The target was the protein transport protein SEC31 from Sordariomycetidae, possibly a single domain of it.

Target sequence: MVDTLSRDMQRVASKAPQNFAPQVKDTQKRLNLLFDHLNNEELVKPDTIAQLSQLANALESKNYGEAHQIQVSIHENKTEECGNWMVGIKRLISMSKATP

Starting antibody Fv: VH: EVQLQESGPSLVKPSQTLSLTCSVTGDSDTRSLWSWIRKFPGNKLEYMGYILAKGRTGYHPSLKSRISITRDTSKNQYYLQLNSVTTEDTATYYCARNYVFYWGQGTSVTVSS VL: DIVLTQSPATLSVTPGDSVSLSCRASQSIEDLLHWYQQKSHESPRLLIKYASRSVSGIPSRFSGSGSGTDFTLSINSVETEDFGMYFCQQHDDTFTTFGGGTKLEIK

The predicted pose of the binder on its target:
């Protein structure tokens, strides 16, 4: 899942106009917070990790509607786990949709 | 049901170290983040720092030279140490789960000679 | 640090009144703002998460709105148990900050 999200973030970053560089940088920063929690098995619980894997697969398949629905579900039902990294997921979905 | 209970001395002398304990019951701490917050007289709230389930810590820069947050996994307890206290450290101290969404009962600490 | 300015500092009302409490952020925090209630001798209680999202077990008379820098907590038909302190909290920064609070008191 981390590799899939990272690949999509790198793809989006390579296609982003230069005036989006601050937003791209901040999105990467917030995704790195998530990846750090995942790598250290902290904050994010196994069932949420399964949902994030489904979200990553939806992004890879360009199913942005499904990715959005999963993001909303996690944000609504897993509030204590989201912290400030969920903004990174929201932005990645939006930017990924804009750069198919 | 998760319960958080702060404990420690209610009176500490200036220049001493304030030591507080957060005891957690009714929760597995396999992945939770635990925070310390204080509320000054006059209702100002200050976030102090956190400890993650595997022991990694983050401290607010204004306290970084004086603060230590630790844990004992066998007791499901989290500890705050604040060195070199002054009367300006007089506050009610809270622990909280996952940033600040669930708060403990709080413990009042007065720093006075 | 991100500064949160709450207004008014004190709000005196009669039970049954509807009221609005303001929280202003010194920079955009999107929807990363939470509202808490703290009654005398009690711990803070989460009322509203992410600016406008409901919290289980909180009466529906509490609602939140806003995004970016300007946020509002609304209480429709205040009840006697609602008197106390109200705080906003931003979670956009690694180290969260709180507003100075609004005291809701009986007129």
């Amino acid at each position: 899942m981390v590799d899939t999200l990272s690949r999509d973030m790198q793809r989006v970053a390579s296609k982003a106009p230069q005036n989006f560089a601050p937003q791209v940088k901040d999105t990467q920063k917030r995704l790195n917070l998530l990846f750090d929690h995942l790598n250290n098995e902290e904050l994010v619980k196994p069932d949420t990790i399964a949902q994030l894997s489904q979200l990553a697969n939806a992004l890879e398949s360009k199913n942005y509607g499904e990715a959005h629905q999963i993001q909303v579900s996690i944000h609504e039902n897993k509030t204590e786990e989201c912290g400030n990294w969920m903004v990174g997921i929201k932005r990645l979905i939006s930017m990924s949709k804009a750069t198919p | 049901e998760v319960q958080l209970q702060e404990s420690g001395p209610s009176l500490v002398k200036p220049s001493q170290t304030l030591s507080l304990t957060c005891s957690v019951t009714g929760d597995s701490d396999t992945r939770s983040l635990w925070s310390w917050i204080r509320k000054f007289p006059g209702n100002k709230l200050e976030y102090m720092g956190y400890i993650l389930a595997k022991g990694r810590t983050g401290y607010h820069p204004s306290l970084k030279s004086r603060i230590s947050i630790t844990r004992d996994t066998s007791k499901n307890q989290y500890y705050l140490q604040l060195n070199s206290v002054t009367t300006e450290d007089t506050a009610t101290y809270y622990c909280a789960r996952n940033y600040v969404f669930y708060w403990g009962q709080g413990t009042s600490v007065t720093v006075s000679s | 640090d991100i500064v949160l300015t709450q207004s008014p500092a004190t709000l005196s009302v009669t039970p049954g009144d509807s009221v609005s409490l303001s929280c202003r952020a010194s920079q955009s925090i999107e929807d990363l703002l939470h509202w808490y209630q703290q009654k005398s001798h009690e711990s803070p209680r989460l009322l509203i998460k992410y600016a406008s999202r409901s919290v289980s077990g909180i009466p529906s008379r509490f609602s939140g709105s806003g995004s970016g820098t300007d946020f509002t907590l609304s209480i429709n038909s205040v009840e006697t148990e609602d008197f106390g302190m109200y705080f906003c909290q931003q979670h956009d920064d690694t180290f969260t900050t709180f507003g100075g609070g609004t005291k809701l008191e009986i007129k």

All structures and binding outcomes here came from computational prediction, and none was measured.

## Variant 1: H:N98H and L:Y50F

In the starting design, the first parent, H:N98 in CDR-H3 hydrogen-bonded to target E80, and L:Y50 in CDR-L2 rested against target H75. (H: and L: mark the antibody's heavy and light chains, each numbered sequentially; unprefixed residues are the target's.) Applied together, H:N98H and L:Y50F yielded a predicted binder about equal to the parent.

The histidine lost the hydrogen bond but lay against L43 and E80, the phenylalanine touched H75 and T79, and H:Y99 reached H37 and L43. The gains may have offset the loss. Neither edit was kept.

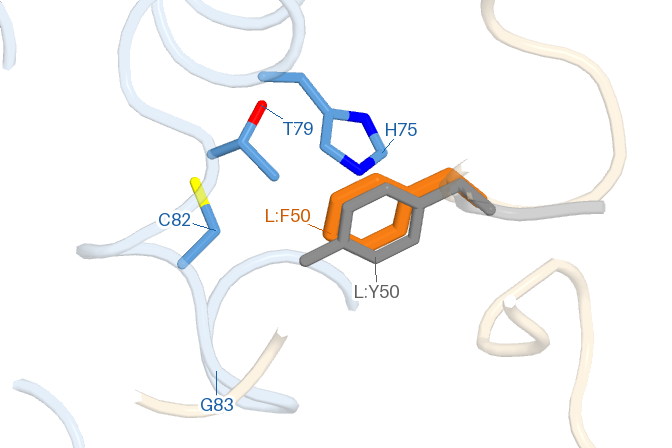
L:Y50F near target H75, T79, C82 and G83, with the old side chain gray, the new one orange and target residues blue. In every panel, a dashed line is a polar contact in that particular model; some don't hold up in repeat predictions, and the text doesn't count them.

## Variant 2: H:K54Y and H:Y99H

Next came H:K54Y and H:Y99H. The CDR-H2 lysine formed a salt bridge with E41, while the CDR-H3 tyrosine only grazed G83. The pair made no real difference to predicted binding.

H:Y54 settled against N40, and H:H99 sat more firmly on G83. The E41 salt bridge therefore looked replaceable, at least when other contacts made up for it. The parent stayed.

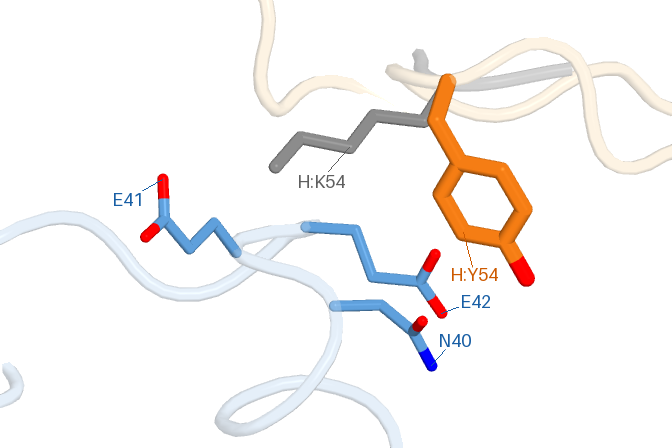
H:K54Y beside target N40, E41 and E42.

## Variant 3: H:R56L

H:R56L replaced a CDR-H2 arginine that formed salt bridges with D36 and E42. Compared with the parent, predicted binding came out worse.

The leucine found no lasting contact, and new hydrogen bonds from L:Y50 and L:R53 to the target backbone did not compensate. This acidic patch probably suited a long, positive side chain, and leucine offered neither the reach nor the charge. The edit was dropped.

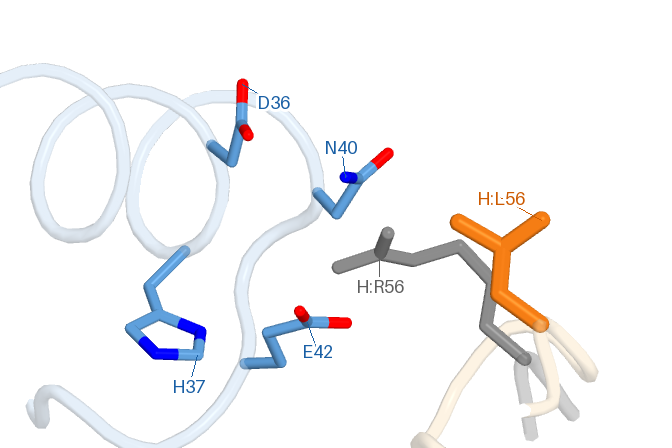
H:R56L with target D36, H37, N40 and E42.

## Variant 4: H:L52Y and H:Y99F

H:L52 in CDR-H2 leaned on E42, and H:Y99 had only its faint contact with G83. H:L52Y and H:Y99F together were expected to improve binding.

H:Y52 stayed against E42, while H:F99 met L43, a natural hydrophobic partner for a phenyl ring. Farther away, L:D31 gained a salt bridge with K90, and the L:D92 backbone hydrogen-bonded to R30. Better packing around the E42–L43 loop may have helped, but neither edit could be credited alone. Both entered the new parent.

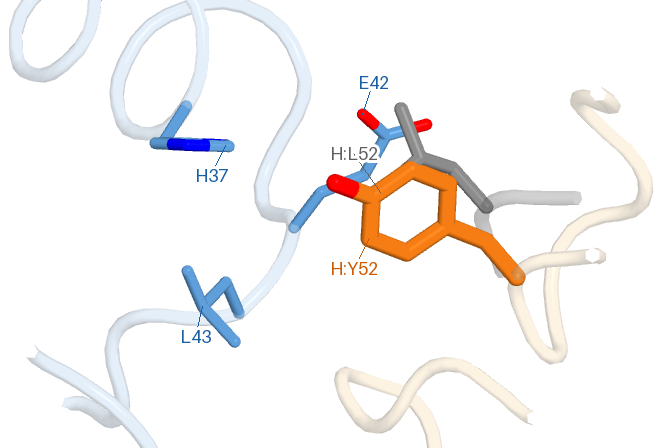
H:L52Y near target H37, E42 and L43.

## Variant 5: L:R53L

L:R53 in CDR-L2 lay against H75, hydrogen-bonded to it and formed a salt bridge with E76. On this parent, L:R53L yielded a tighter predicted binder.

Leucine retained only the packing against H75, and the backbone hydrogen bond from L:D92 to R30 disappeared too, so the contacts did not explain the gain. Exposed salt bridges often contribute little, and a compact nonpolar side chain may have covered this helix surface at less cost in flexibility and desolvation. The edit was carried forward.

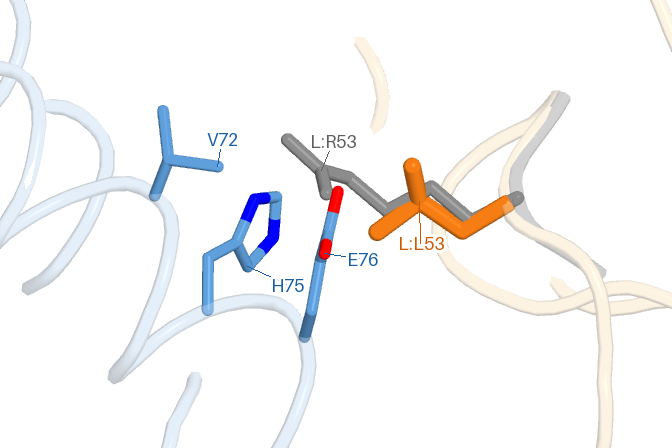
L:R53L alongside target V72, H75 and E76.

## Variant 6: H:N98K, L:L53W and L:D92G

This variant combined H:N98K, L:L53W and L:D92G. In the parent, H:N98 hydrogen-bonded to E80 and L:L53 touched H75, while L:D92 in CDR-L3 made a salt bridge with R30 and a backbone hydrogen bond to N84. The trio hurt predicted binding badly.

The lysine hardly met E80 despite its complementary charge, although H:F99 now touched that residue. The tryptophan spanned H75 and E76, and the glycine made only a backbone hydrogen bond to R30. Lost polar contacts at E80 and R30 were plausible causes, but the blame could not be divided. All three edits were discarded.

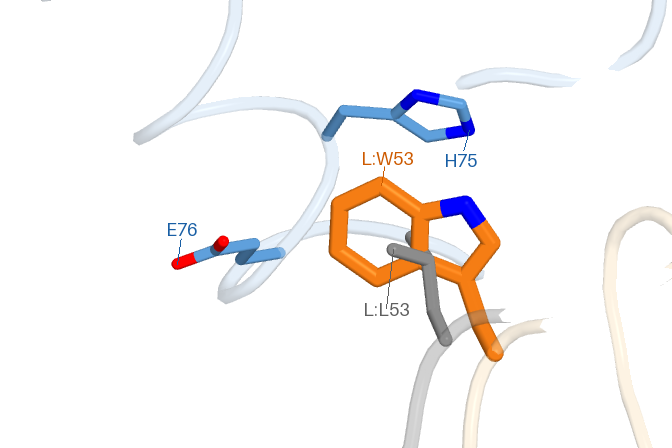
L:L53W next to target H75 and E76.

## Variant 7: L:D31P and L:D92N

L:D31P and L:D92N each replaced an aspartate: one in CDR-L1 paired with K90, the other in CDR-L3 with R30. Against the parent, the prediction was far worse.

Proline had no stable target contact. Asparagine still hydrogen-bonded to R30, but lacked the charge for a salt bridge. Removing both negative charges from this basic face likely mattered, and proline may also have constrained its loop. The parent was retained.

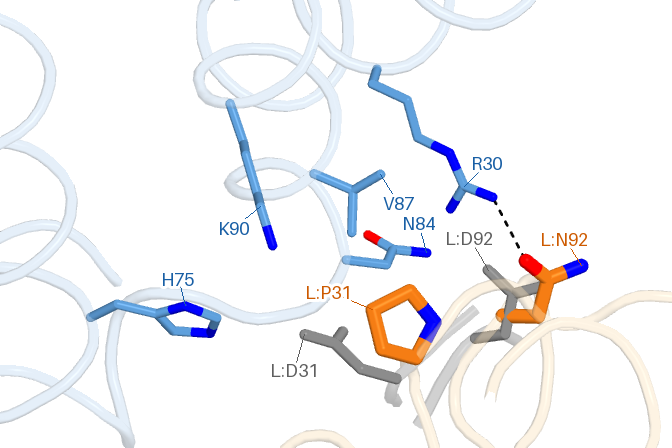
L:D92N and L:D31P with target R30, H75, N84, V87 and K90.

## Variant 8: H:R31K and L:K49N

H:R31 in CDR-H1 lay along E41, L43, K45 and P46 and hydrogen-bonded to the backbones of L43 and V44. The framework residue L:K49 hydrogen-bonded to T79 and the E76 backbone. H:R31K with L:K49N was expected to weaken binding sharply.

H:K31 preserved the hydrogen bonds, though it left K45 and P46. L:N49 still touched T79 but lost its hydrogen bonds, perhaps because it was too short. That made position 49 a reasonable, unproven suspect. New contacts elsewhere, including H:Y52 to H37, did not rescue the variant, and it was set aside.

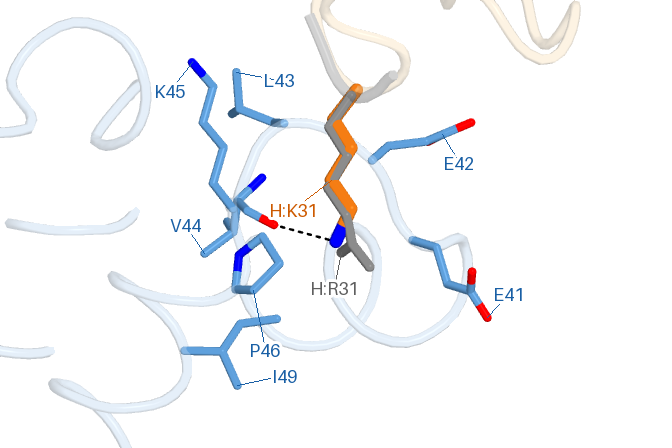
H:R31K along target residues E41 to P46, with I49 also drawn.

## Variant 9: H:V100G, L:E30Y and L:H91L

H:V100 in CDR-H3 only brushed T79 and E80, and L:H91 in CDR-L3 rested on G83. L:E30 in CDR-L1 touched V87 and formed a salt bridge with R91, but also sat near the like-charged D26. Applying H:V100G, L:E30Y and L:H91L yielded a binder predicted to be tighter than the parent.

L:Y30 lay against R30 and V87 and hydrogen-bonded to R91, plausibly relieving repulsion while adding packing. The glycine made no consistent contact, and the leucine just skimmed N84. Elsewhere, H:R56, H:Y102 and L:L53 gained packing against E42, E80 and E76, respectively. The tyrosine offered the clearest explanation, but was never tested alone. All three edits joined the parent.

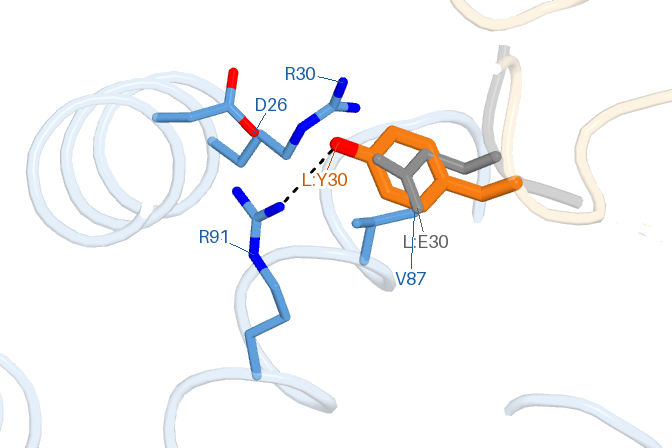
L:E30Y among target D26, R30, V87 and R91.

## Variant 10: H:R31D

H:R31D reversed the charge of the arginine that stretched along the target from E41 to P46 and hydrogen-bonded to its backbone. The edit left predicted binding essentially unchanged.

Aspartate made only glancing contact with L43 and K45. Meanwhile, H:N98 switched its hydrogen bond to the E80 backbone, and L:Y50 reached C82. Either these adjustments compensated, or the arginine contributed less than its extensive contacts implied. The result also strengthened the suspicion against L:K49N in variant 8. The parent kept its arginine.

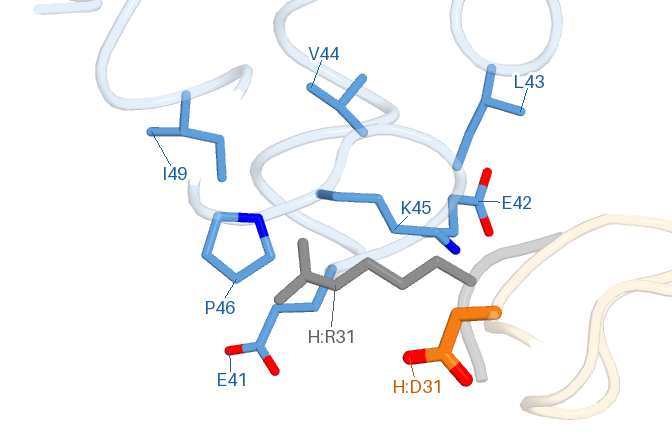
H:R31D beside target E41, E42, L43, V44, K45 and P46.

## Variant 11: L:L53N

L:L53N put a polar side chain of similar size in place of the leucine that now covered H75 and E76. Relative to the parent, modelled binding was weaker.

Asparagine scarcely reached H75 and lost E76. That supported the idea that leucine's nonpolar packing was useful here, and the edit was not kept.

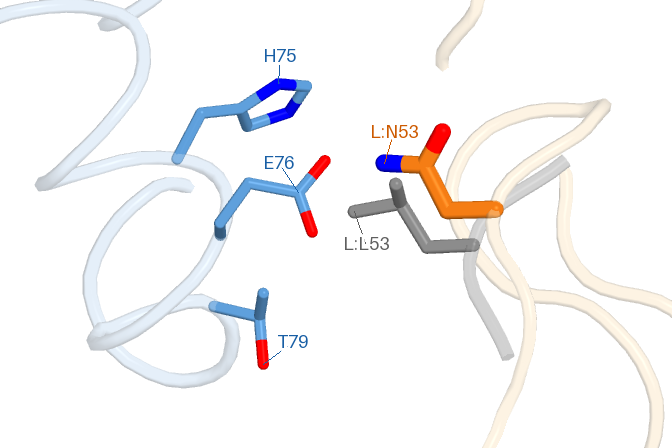
L:L53N near target H75, E76 and T79.

## Variant 12: L:K49H and L:L53F

L:K49 touched and hydrogen-bonded to T79, next to the contacts of L:L53 with H75 and E76. L:K49H and L:L53F together were expected to reduce binding.

Histidine stayed against T79 without the hydrogen bond, and phenylalanine touched H75 but not E76. L:Y50 gained contact with C82. Either edit could have caused the decline, though losing the T79 hydrogen bond echoed variant 8. Both were dropped.

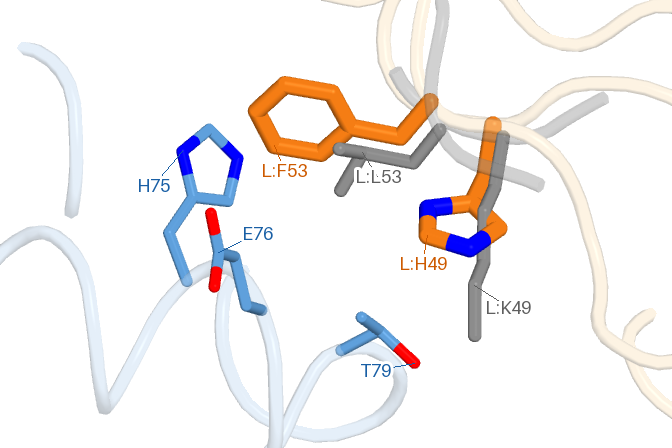
L:L53F and L:K49H with target H75, E76 and T79.

## Variant 13: L:L53Y

L:L53Y tried an aromatic ring alone at the leucine's spot on H75 and E76. It yielded a looser predicted binder than the parent.

Tyrosine kept both contacts and added a hydrogen bond to H75, so the contacts gave no reason for the loss. Since the tryptophan and phenylalanine variants also fell short, albeit with other edits, a bulky ring may have fitted less comfortably than leucine. The leucine stayed.

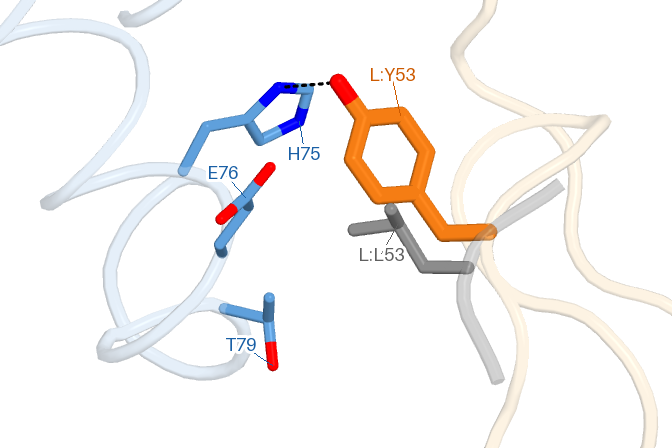
L:L53Y against target H75, E76 and T79.

## Variant 14: L:D92Y

Then came L:D92Y, replacing the aspartate that made a salt bridge with R30 and a backbone hydrogen bond to N84. It did severe damage to predicted binding.

Tyrosine lay against R30 and hydrogen-bonded to it, and the backbone bond to N84 survived. However, the salt bridge was gone and the antibody shifted on the target. Glycine, asparagine and tyrosine here all accompanied large losses, which pointed to the missing negative charge, though only tyrosine was tested alone. The edit was rejected.

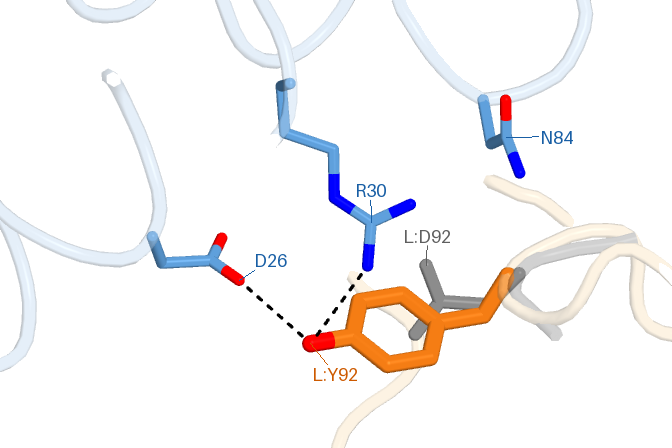
L:D92Y near target D26, R30 and N84.

## Variant 15: H:K54S, H:R97N and L:L91H

H:K54 formed a salt bridge with E41, H:R97 in CDR-H3 formed another with E80, and L:L91 lightly touched N84. With H:K54S, H:R97N and L:L91H, the prediction fell far below the parent's.

Both salt bridges vanished, and all three new residues made only marginal contact. New links from H:D29 to K45 and L:D31 to H75 were not enough. Variant 2 had tolerated losing H:K54, and the starting design already had L:H91, so H:R97N was the likeliest cause, although it was not isolated. None was kept.

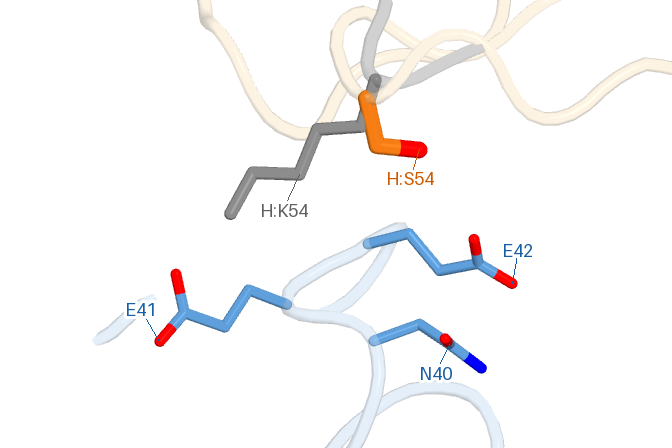
H:K54S beside target N40, E41 and E42.

## Variant 16: L:L32K and L:Y50E

L:L32 in CDR-L1 nestled against N84 and V87. L:Y50 covered H75 and T79 and hydrogen-bonded to the backbones of T79 and G83. L:L32K and L:Y50E were expected to weaken binding.

Lysine still touched V87 and hydrogen-bonded to the G83 backbone, but left N84. Glutamate remained against H75 and T79, trading the tyrosine's backbone bonds for one to H75. Partly burying two charges on a largely uncharged surface may have cost more than the new bonds returned. The parent stood.

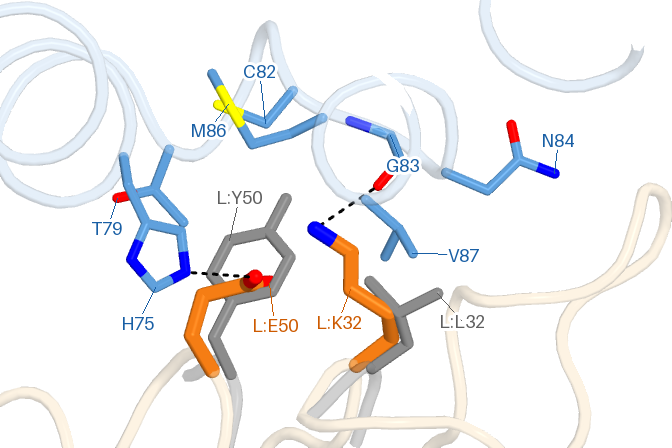
L:Y50E and L:L32K with target H75, T79, G83, N84 and V87.

## What the predictions favored

The best design was variant 9, carrying H:L52Y, H:Y99F, H:V100G, L:E30Y, L:R53L and L:H91L. It had a confidently modelled interface and was predicted to bind far better than the start.

Final sequences: VH: EVQLQESGPSLVKPSQTLSLTCSVTGDSDTRSLWSWIRKFPGNKLEYMGYIYAKGRTGYHPSLKSRISITRDTSKNQYYLQLNSVTTEDTATYYCARNFGFYWGQGTSVTVSS VL: DIVLTQSPATLSVTPGDSVSLSCRASQSIYDLLHWYQQKSHESPRLLIKYASLSVSGIPSRFSGSGSGTDFTLSINSVETEDFGMYFCQQLDDTFTTFGGGTKLEIK

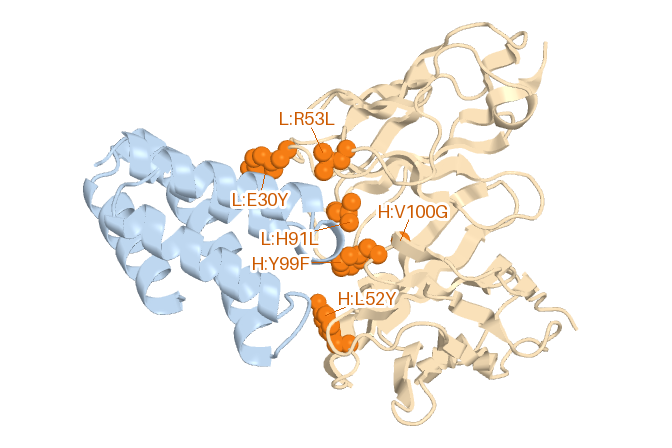
The whole final complex, with the target pale blue, the binder pale orange and side chains that differ from the start as orange spheres.

The predictions favored matching charges at a few sites. The best-supported were an aspartate at L:92 facing R30 and an arginine at H:56 facing E42. Evidence from combined edits also favored H:R97 against E80, L:D31 against K90, and a long hydrogen-bond donor such as L:K49 at T79.

Elsewhere, they favored uncharged packing: leucine at L:53 on H75 and E76 and, less certainly, L:L32 and L:Y30 around V87, L:Y50 over T79 and H:Y52 on E42. H:31 and H:54 appeared more forgiving.

The predictions argued against neutralizing the key charges, putting asparagine or a bulky ring at L:53, and adding charges at L:32 and L:50 together. Extra hydrogen bonds alone were a poor guide, since predicted binding sometimes fell as they appeared and rose as they were lost.